# Mutating a nanobody against ErpA

The target is the iron-sulfur cluster insertion protein ErpA from Alphaproteobacteria.

Target sequence: MTDTNSSAPLTLSAAAAKRINAIVKAENKPELMVRLEVLGGGCSGYQYRFGFEAAFSAHEDVIIERDGARLVVDKTSLELLQGSEIDYAESLMEAGFKVNNPHATASCGCGSSFSV

Starting nanobody, numbered sequentially along the chain: QVQLVESGGGLVQAGDSLRLSCAASGRTFGLITMAWFRQAPGKEREFVAAIILFSGSTYYADSVRGRFTISKDNAKNTVNLRMNSLKSEDTAIYYCAATKWLYAGGTPTEELFDYWGQGTQVTVSS

Predicted structure:
Amino acid sequence: MTDTNSSAPLTLSAAAAKRINAIVKAENKPELMVRLEVLGGGCSGYQYRFGFEAAFSAHEDVIIERDGARLVVDKTSLELLQGSEIDYAESLMEAGFKVNNPHATASCGCGSSFSV
Amino acid sequence: QVQLVESGGGLVQAGDSLRLSCAASGRTFGLITMAWFRQAPGKEREFVAAIILFSGSTYYADSVRGRFTISKDNAKNTVNLRMNSLKSEDTAIYYCAATKWLYAGGTPTEELFDYWGQGTQVTVSS
């Protein structure tokens, strides 16, 4: 611990961790991680994408771990995700990863979950 | 790297049903979303339906909701579009699309998809 001015943590909910572990088990590749990237920022809101990866750059990436599940985020995306929680929601209408980002909610009011 | 091959297109009459299939091959590891788009003559390509492969969650354009069903085959990397109650306005080239990303915070548009098939013609005569 060398710096007390660190950003608020990015967290991974228990539900999201459970889902990541289920995906990794189903793929039978224990080295897999989920990569999260932020594709935009500002008043129009953030767009996020999730993908599978087995590799990361120790210099450019940060690993968020919960219950054995690993989320990989590049340092630039991480700056936009301060105070965020990565969750997984299942409902009658949708199922998917969600980013609960206080900056998106506070800035423009246009941060909502994306459904495909 | 990923090849998508559509099949099942053809000429049908209004009110008929048709089933399209899309087979993915090549380096398909990590595909997350498969979708159908369509393009009518003189129009922009539009979203029809999508499925999230790991969850089975499905999404539909309003114009086809209740008439079309997207599904995946558990034999893997194959997605089907069952089209019921076809109308002349459903006439289009239907494209299969796929991506290794799950997007959040936006509307599904064609630029979000990395891989595309050649398309299969569906013609609905009145």
């Amino acid at each position: 611990m060398t710096d007390t001015n660190s950003s608020a943590p990015l967290t991974l909910s228990a539900a999201a961790a459970k889902r990541i572990n289920a995906i990794v088990k189903a793929e039978n590749k224990p080295e897999l991680m989920v990569r999260l990237e932020v594709l935009g920022g500002g008043c129009s809101g953030y767009q996020y994408r999730f993908g599978f990866e087995a590799a990361f750059s120790a210099h450019e990436d940060v690993i968020i771990e919960r219950d054995g599940a690993r989320l990989v985020v590049d340092k630039t995306s991480l700056e936009l995700l301060q105070g965020s929680e990565i969750d997984y929601a299942e409902s009658l209408m949708e199922a998917g990863f969600k980013v609960n980002n206080p900056h998106a909610t506070a800035s423009c009011g246009c941060g909502s979950s994306f459904s495909v | 790297q990923v090849q998508l091959v559509e099949s099942g297109g053809g000429l049908v009459q209004a009110g008929d049903s048709l089933r399209l299939s899309c087979a993915a091959s090549g380096r398909t590891f990590g595909l997350i979303t498969m979708a159908w788009f369509r393009q009518a003559p003189g129009k922009e390509r539009e979203f029809v339906a999508a499925i999230i492969l790991f969850s089975g969650s499905t999404y539909y354009a309003d114009s086809v909701r209740g008439r079309f069903t997207i599904s995946k085959d558990n034999a893997k990397n194959t997605v089907n579009l069952r089209m019921n109650s076809l109308k002349s306005e459903d006439t289009a080239i239907y494209y299969c699309a796929a991506t290794k990303w799950l997007y959040a915070g936006g509307t599904p548009t064609e630029e979000l998809f990395d891989y595309w098939g050649q398309g299969t013609q569906v013609t609905v005569s009145s």

Every structure and binding outcome here comes from prediction, and none from measurement.

## Step 1: G106V

Binder Gly106, in CDR3, only grazes the target's Phe114 and Ser115. G106V is predicted to leave the binder holding the target more tightly, and becomes the current lead.

Valine packs against target Gln47 and forms a backbone hydrogen bond with Phe114. In CDR2, binder Ile52 gains contact with target Ser115, while binder Tyr59 loses Val116. The branched side chain probably adds buried surface and steadies CDR3 beside the target's C-terminal tail.

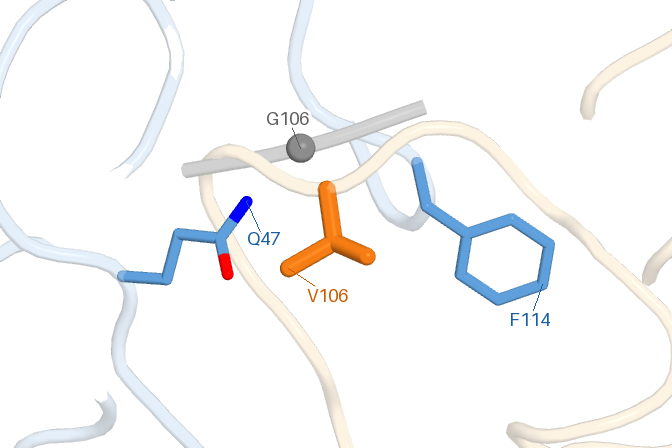
G106V with target Gln47 and Phe114, showing the old side chain in gray, the new one in orange and target residues in blue. These views use one predicted model apiece and draw its polar contacts as dashes; some don't hold up in repeat predictions, and the text doesn't count them.

## Step 2: F54V

In CDR2, binder Phe54 hydrogen-bonds through its backbone to target Arg19 and packs against Arg19, Ile23 and Phe52. F54V probably impairs binding severely, so the lead stays.

The variant cannot be placed reliably on the target. Valine is hydrophobic too, but likely too short to bridge the target's helix, which carries Arg19 and Ile23, and the strand carrying Phe52.

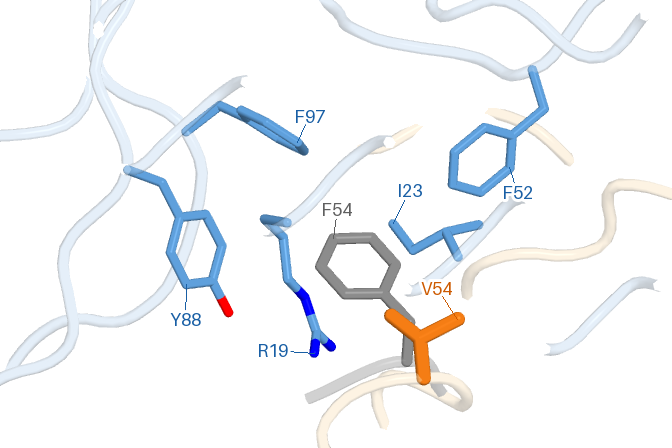
F54V with target Arg19, Ile23 and Phe52.

## Step 3: I32T

Binder Ile32, in CDR1, rests on the target's Gly51 and Phe52. Next to the current lead, the I32T variant is predicted to bind worse, and is dropped.

Threonine hardly reaches target Phe52, and contacts with target Ser115 rearrange. It keeps isoleucine's branching but is shorter and polar, which probably makes it a poorer cover for an aromatic ring.

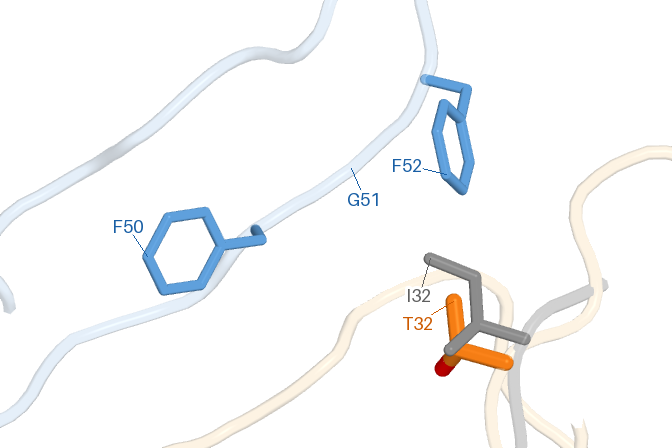
I32T with target Gly51 and Phe52.

## Step 4: K100R + W101Y

Both positions are in CDR3. Binder Lys100 skims target residues Phe50 to Phe52, while Trp101 lies across the target's Glu37, Arg49, Phe50 and Gly51. The pair of mutations compromises predicted affinity and is not kept.

No dependable pose emerges. Tyrosine may cover the strand less fully than tryptophan's broad double ring, but the bulkier arginine could also be responsible.

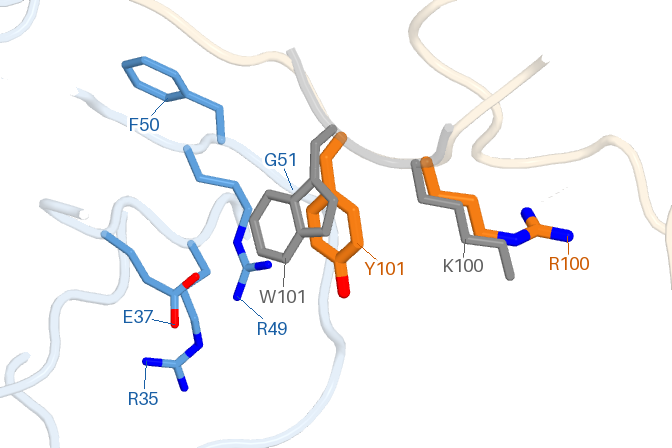
K100R + W101Y with target Glu37, Arg49, Phe50 and Gly51.

## Step 5: F54R + L102I

Binder Phe54 sits against target Arg19, Ile23 and Phe52. In CDR3, Leu102 makes a backbone hydrogen bond with target Phe50 and touches Ser115. Against the target, this variant shows a computed loss in affinity, and the lead is unchanged.

The pose shifts. Arg54 forms a salt bridge with target Glu27 but comes close to the like charge of Arg19. Ile102 keeps the backbone bond and packs on target Phe50, Phe114 and Val116. Charge repulsion and the lost ring may outweigh these gains, though neither mutation is isolated.

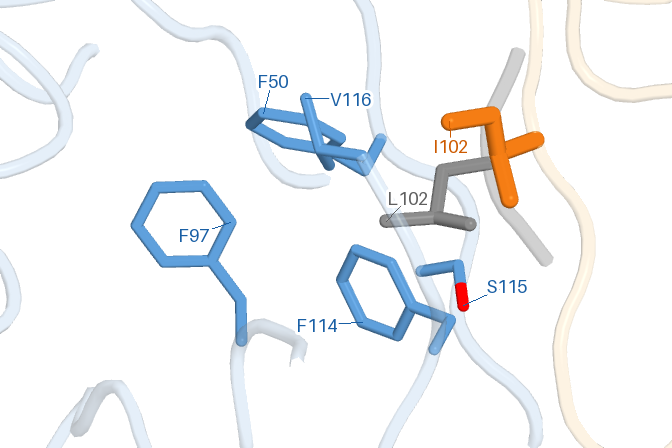
L102I with target Phe50, Phe114, Ser115 and Val116.

## Step 6: L102D + Y103F

Binder Leu102 bonds to the backbone of target Phe50. Its CDR3 neighbor Tyr103 packs against target Leu39 and Arg49 and hydrogen-bonds to the latter. Together, the mutations probably leave the binder holding the target far less tightly, and both are discarded.

The modelling settles on no trustworthy complex. Aspartate would bring a charge into largely hydrophobic surroundings, and phenylalanine lacks tyrosine's hydrogen-bonding hydroxyl. Either change could account for the result.

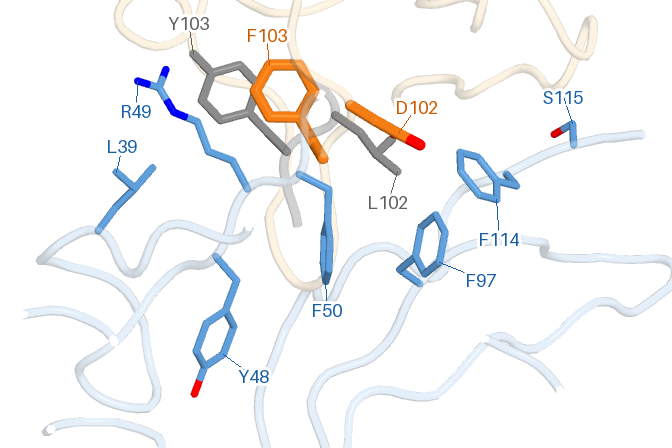
L102D + Y103F with target Leu39, Arg49, Phe50 and Ser115.

## Step 7: Y59F

Binder Tyr59, in CDR2, brushes the target's Ser113 and Phe114. Y59F probably makes no real difference to binding, and the lead stands.

Phe59 has no lasting contact with the target, and binder Ala50 loses its packing on target Phe114. The hydroxyl appears to contribute little at this edge of the interface.

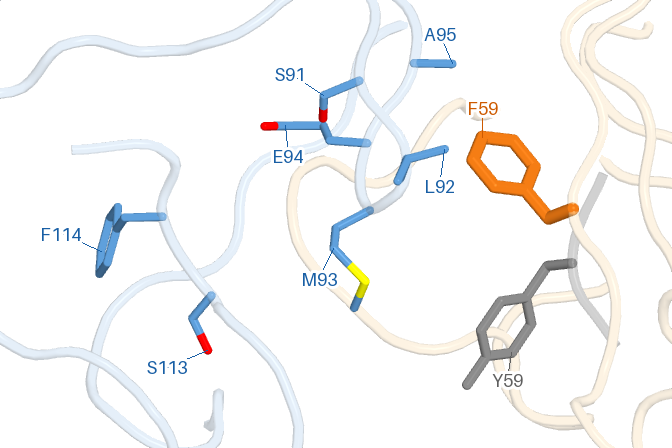
Y59F with target Ser113 and Phe114.

## Step 8: T107P + P108I

In CDR3, binder Thr107 has no persistent target contact, and Pro108 packs on target Phe114. Compared with the current lead, the double variant is expected to bind better, and it takes over as lead.

Ile108 packs along target Ser112, Ser113 and Phe114 and makes a backbone hydrogen bond with Ser112, while Pro107 touches the target only lightly. Moving the proline frees a backbone NH at 108 and may reshape the loop to suit the target's tail. The gain belongs to the pair.

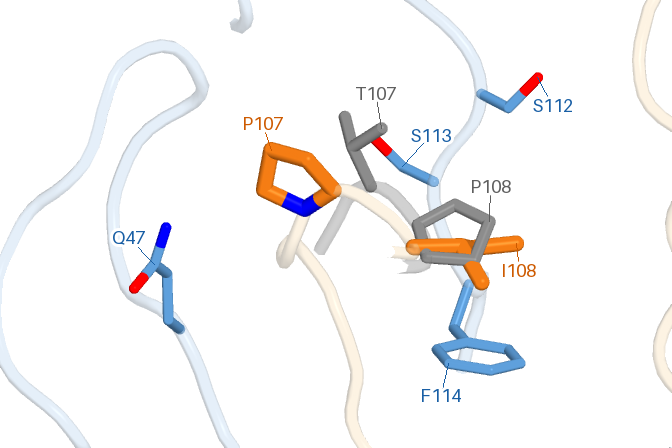
T107P + P108I with target Gln47, Ser112, Ser113 and Phe114.

## Step 9: A104I

Binder Ala104, in CDR3, holds target Tyr48 through a backbone hydrogen bond. The A104I mutation boosts predicted affinity and joins the lead.

Isoleucine preserves that bond and adds packing against the target's Tyr48, Phe50 and Phe97. It likely fills hydrophobic space that alanine's methyl leaves open, and its branching suits an extended, strand-like backbone.

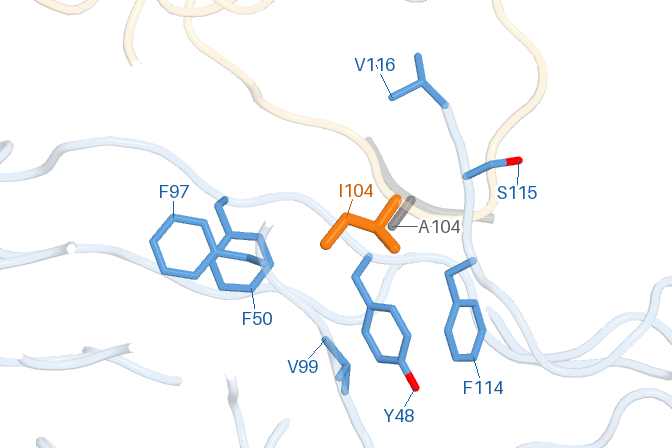
A104I with target Tyr48, Phe50 and Phe97.

## Step 10: S57L + P107S

In the current lead, Ser57 of CDR2 hydrogen-bonds to the backbone of target Ala95, and Pro107 of CDR3 just reaches target Gln47. The variant shows essentially no change in computed affinity and is not adopted.

Leu57 gives up the hydrogen bond and only grazes target Ala95, while Ser107 sits lightly by target Ser115. Unless the effects cancel, neither that bond nor the proline seems essential.

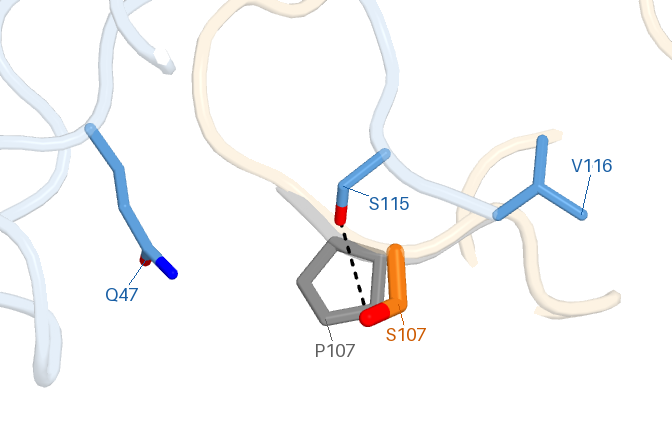
P107S with target Gln47 and Ser115.

## Step 11: F54L

Binder Phe54 now packs on target Ile23 and Phe97, with its backbone still bonded to Arg19. F54L probably leaves the binder gripping the target less tightly, so phenylalanine stays.

Leucine keeps only the Ile23 contact, and binder Ser57 also loses its bond to target Ala95. Even a sizeable aliphatic side chain seems unable to replace the ring, whose reach and flat shape may hold CDR2 in position.

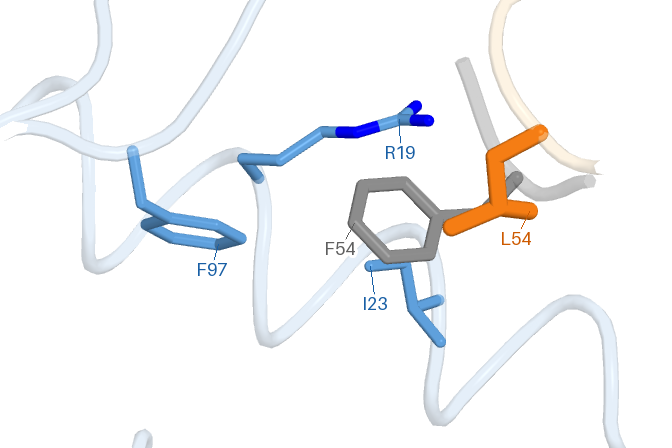
F54L with target Arg19, Ile23 and Phe97.

## Step 12: F54S + I104L

Binder Phe54 engages target Arg19, Ile23 and Phe97, while Ile104 lies against target Tyr48, Phe50 and Phe97. The combination probably impairs binding and is set aside.

Ser54 retains only a faint contact with target Arg19. Leu104 keeps the backbone bond to Tyr48 and most of the packing, but misses Phe97. The earlier results at 54 make the small, polar serine the likelier cause, although leucine's share is unknown.

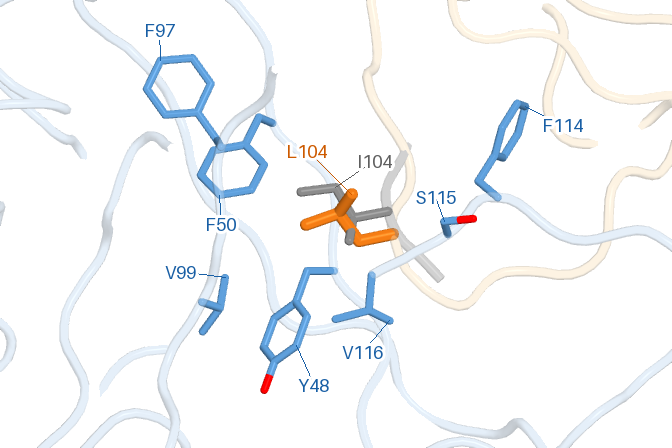
I104L with target Tyr48, Phe50 and Phe97.

## Step 13: G105I

Binder Gly105, in CDR3, makes a backbone hydrogen bond to target Gln47. Beside the current lead, the G105I variant is predicted to bind much worse, and glycine is retained.

The hydrogen bond survives and isoleucine adds packing on target Ser113, so the contacts do not explain the drop. The loop may need a backbone shape that favors glycine, or there may be too little room for a branched side chain.

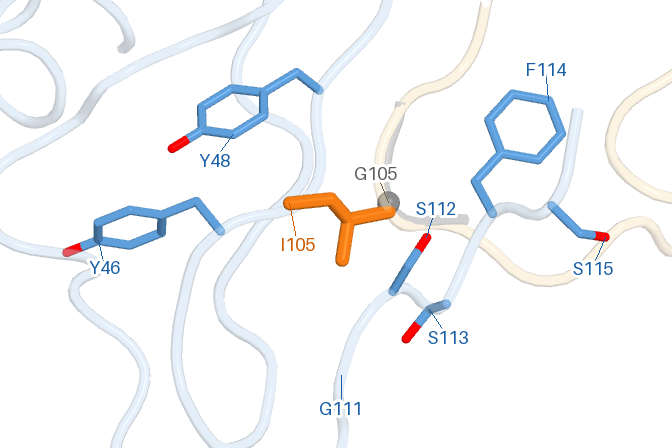
G105I with target Tyr46, Tyr48 and Ser113.

## Step 14: S57Y

Binder Ser57, in CDR2, hydrogen-bonds to the backbone of target Ala95. The S57Y mutation leaves predicted affinity about where it was, and the lead carries on with serine.

Tyrosine trades the bond for packing against target Glu94 and Ala95. The exchange may be roughly even, or the position may matter little, as its tolerance of leucine also suggests.

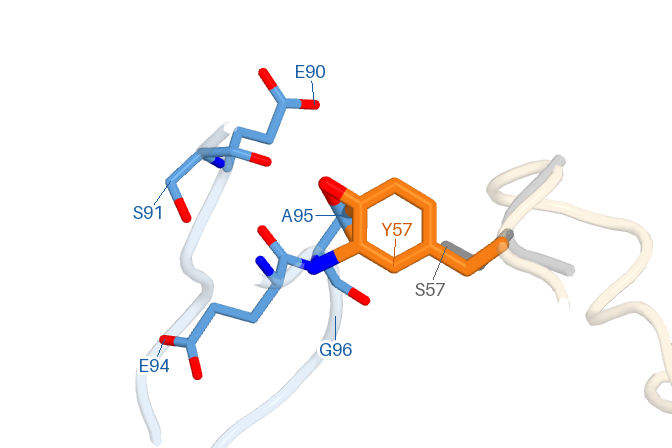
S57Y with target Glu94 and Ala95.

## Step 15: I104V

Binder Ile104 bonds to the backbone of target Tyr48 and packs against Tyr48, Phe50 and Phe97. For I104V, the calculation gives no appreciable change in affinity, and the lead keeps isoleucine.

Valine loses only the Phe97 contact. This suggests that the benefit over alanine comes mainly from a branched hydrophobic group against target Tyr48 and Phe50.

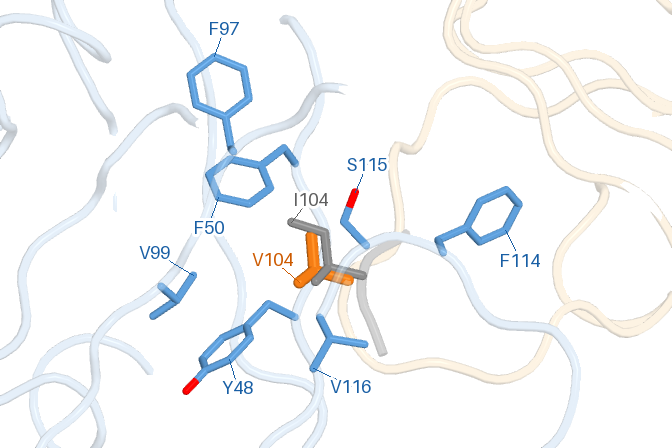
I104V with target Tyr48, Phe50 and Phe97.

## Step 16: F54V + I108L

Binder Phe54 contacts target Arg19, Ile23 and Phe97, whereas Ile108 no longer touches the target consistently in the current lead. These mutations probably leave the binder less firmly bound, and neither is kept.

Val54 loses the packing and the hydrogen bond, merely brushing target Arg19. Leu108 is as disengaged as isoleucine was. Since F54V alone hurt the prediction in step 2, the missing ring is the likely cause.

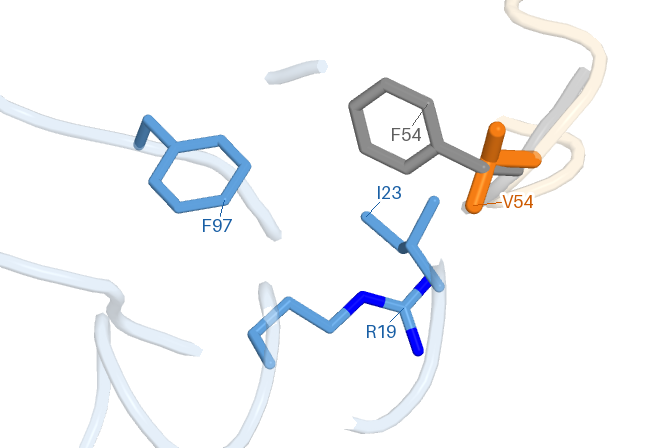
F54V with target Arg19, Ile23 and Phe97.

## Step 17: G30F

Binder Gly30, in CDR1, makes only glancing contact with target Phe52. G30F probably has little effect on binding, and is not carried forward.

Despite its size, phenylalanine touches target Phe52 just as lightly. The ring apparently finds no surface to settle against.

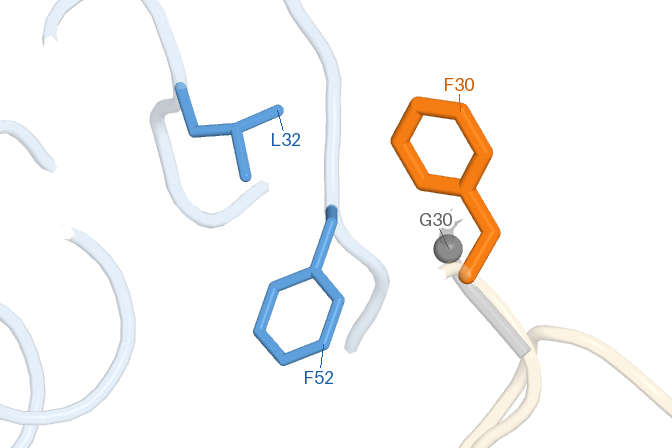
G30F with target Leu32 and Phe52.

## Step 18: Y59N + L102F

Binder Tyr59, in CDR2, has no regular target contact. Leu102, in CDR3, packs on target Phe50 and bonds to its backbone. This variant and the current lead are predicted to bind about equally well, so the lead remains.

Asn59 stays clear of the target. Phe102 preserves the interactions with Phe50 and also reaches target Phe97, Ser115 and Val116. A larger hydrophobic residue seems to fit here, but the added contacts bring the pair no net gain.

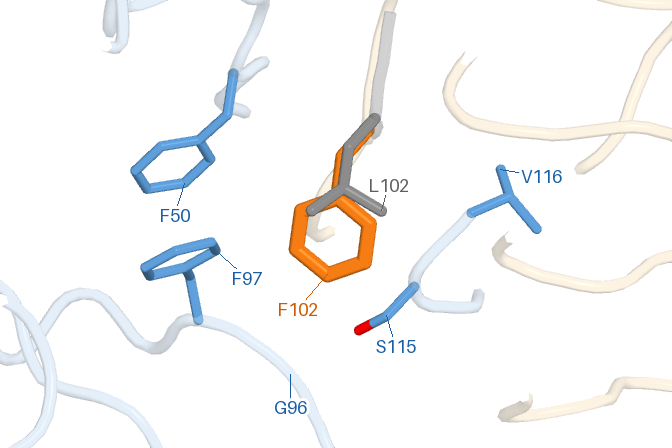
L102F with target Phe50, Phe97, Ser115 and Val116.

## The resulting design

The best design is the lead from step 9, carrying A104I + G106V + T107P + P108I, all in CDR3. It is predicted to bind far better than the starting nanobody, with moderate confidence in the modelled interface.

Final sequence: QVQLVESGGGLVQAGDSLRLSCAASGRTFGLITMAWFRQAPGKEREFVAAIILFSGSTYYADSVRGRFTISKDNAKNTVNLRMNSLKSEDTAIYYCAATKWLYIGVPITEELFDYWGQGTQVTVSS

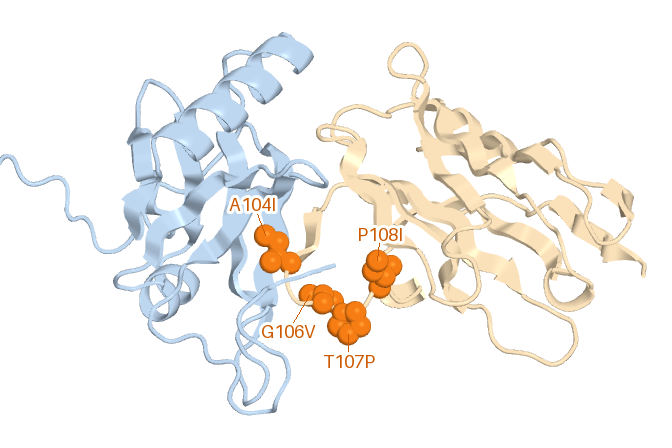
The final complex, with the target in pale blue, the binder in pale orange and side chains that differ from the start as orange spheres.

## What ErpA wants from a binder

The predictions favor a CDR3 that runs along the target strand from Gln47 to Gly51, held by backbone hydrogen bonds from binder positions 102, 104 and 105. They favor isoleucine or valine at 104, against target Tyr48 and Phe50, and valine at 106, against Gln47. Position 102 appears to accept leucine or phenylalanine. Trp101 and Tyr103 cover target Arg49 and its neighbors and look worth keeping, though neither was changed alone. Pro107 and Ile108 help as a pair, but their contacts do not persist.

Outside CDR3, the models prefer phenylalanine at binder position 54, against target Ile23 and Phe97, and the hydrophobic Ile32 on target Phe52. Binder positions 30, 57 and 59 tolerate the changes tried without benefit.

The predictions argue against smaller side chains at 54, a shorter polar one at 32 and bulk in place of Gly105. On evidence from paired mutations only, they also discourage a positive charge beside target Arg19 and a negative one at binder position 102.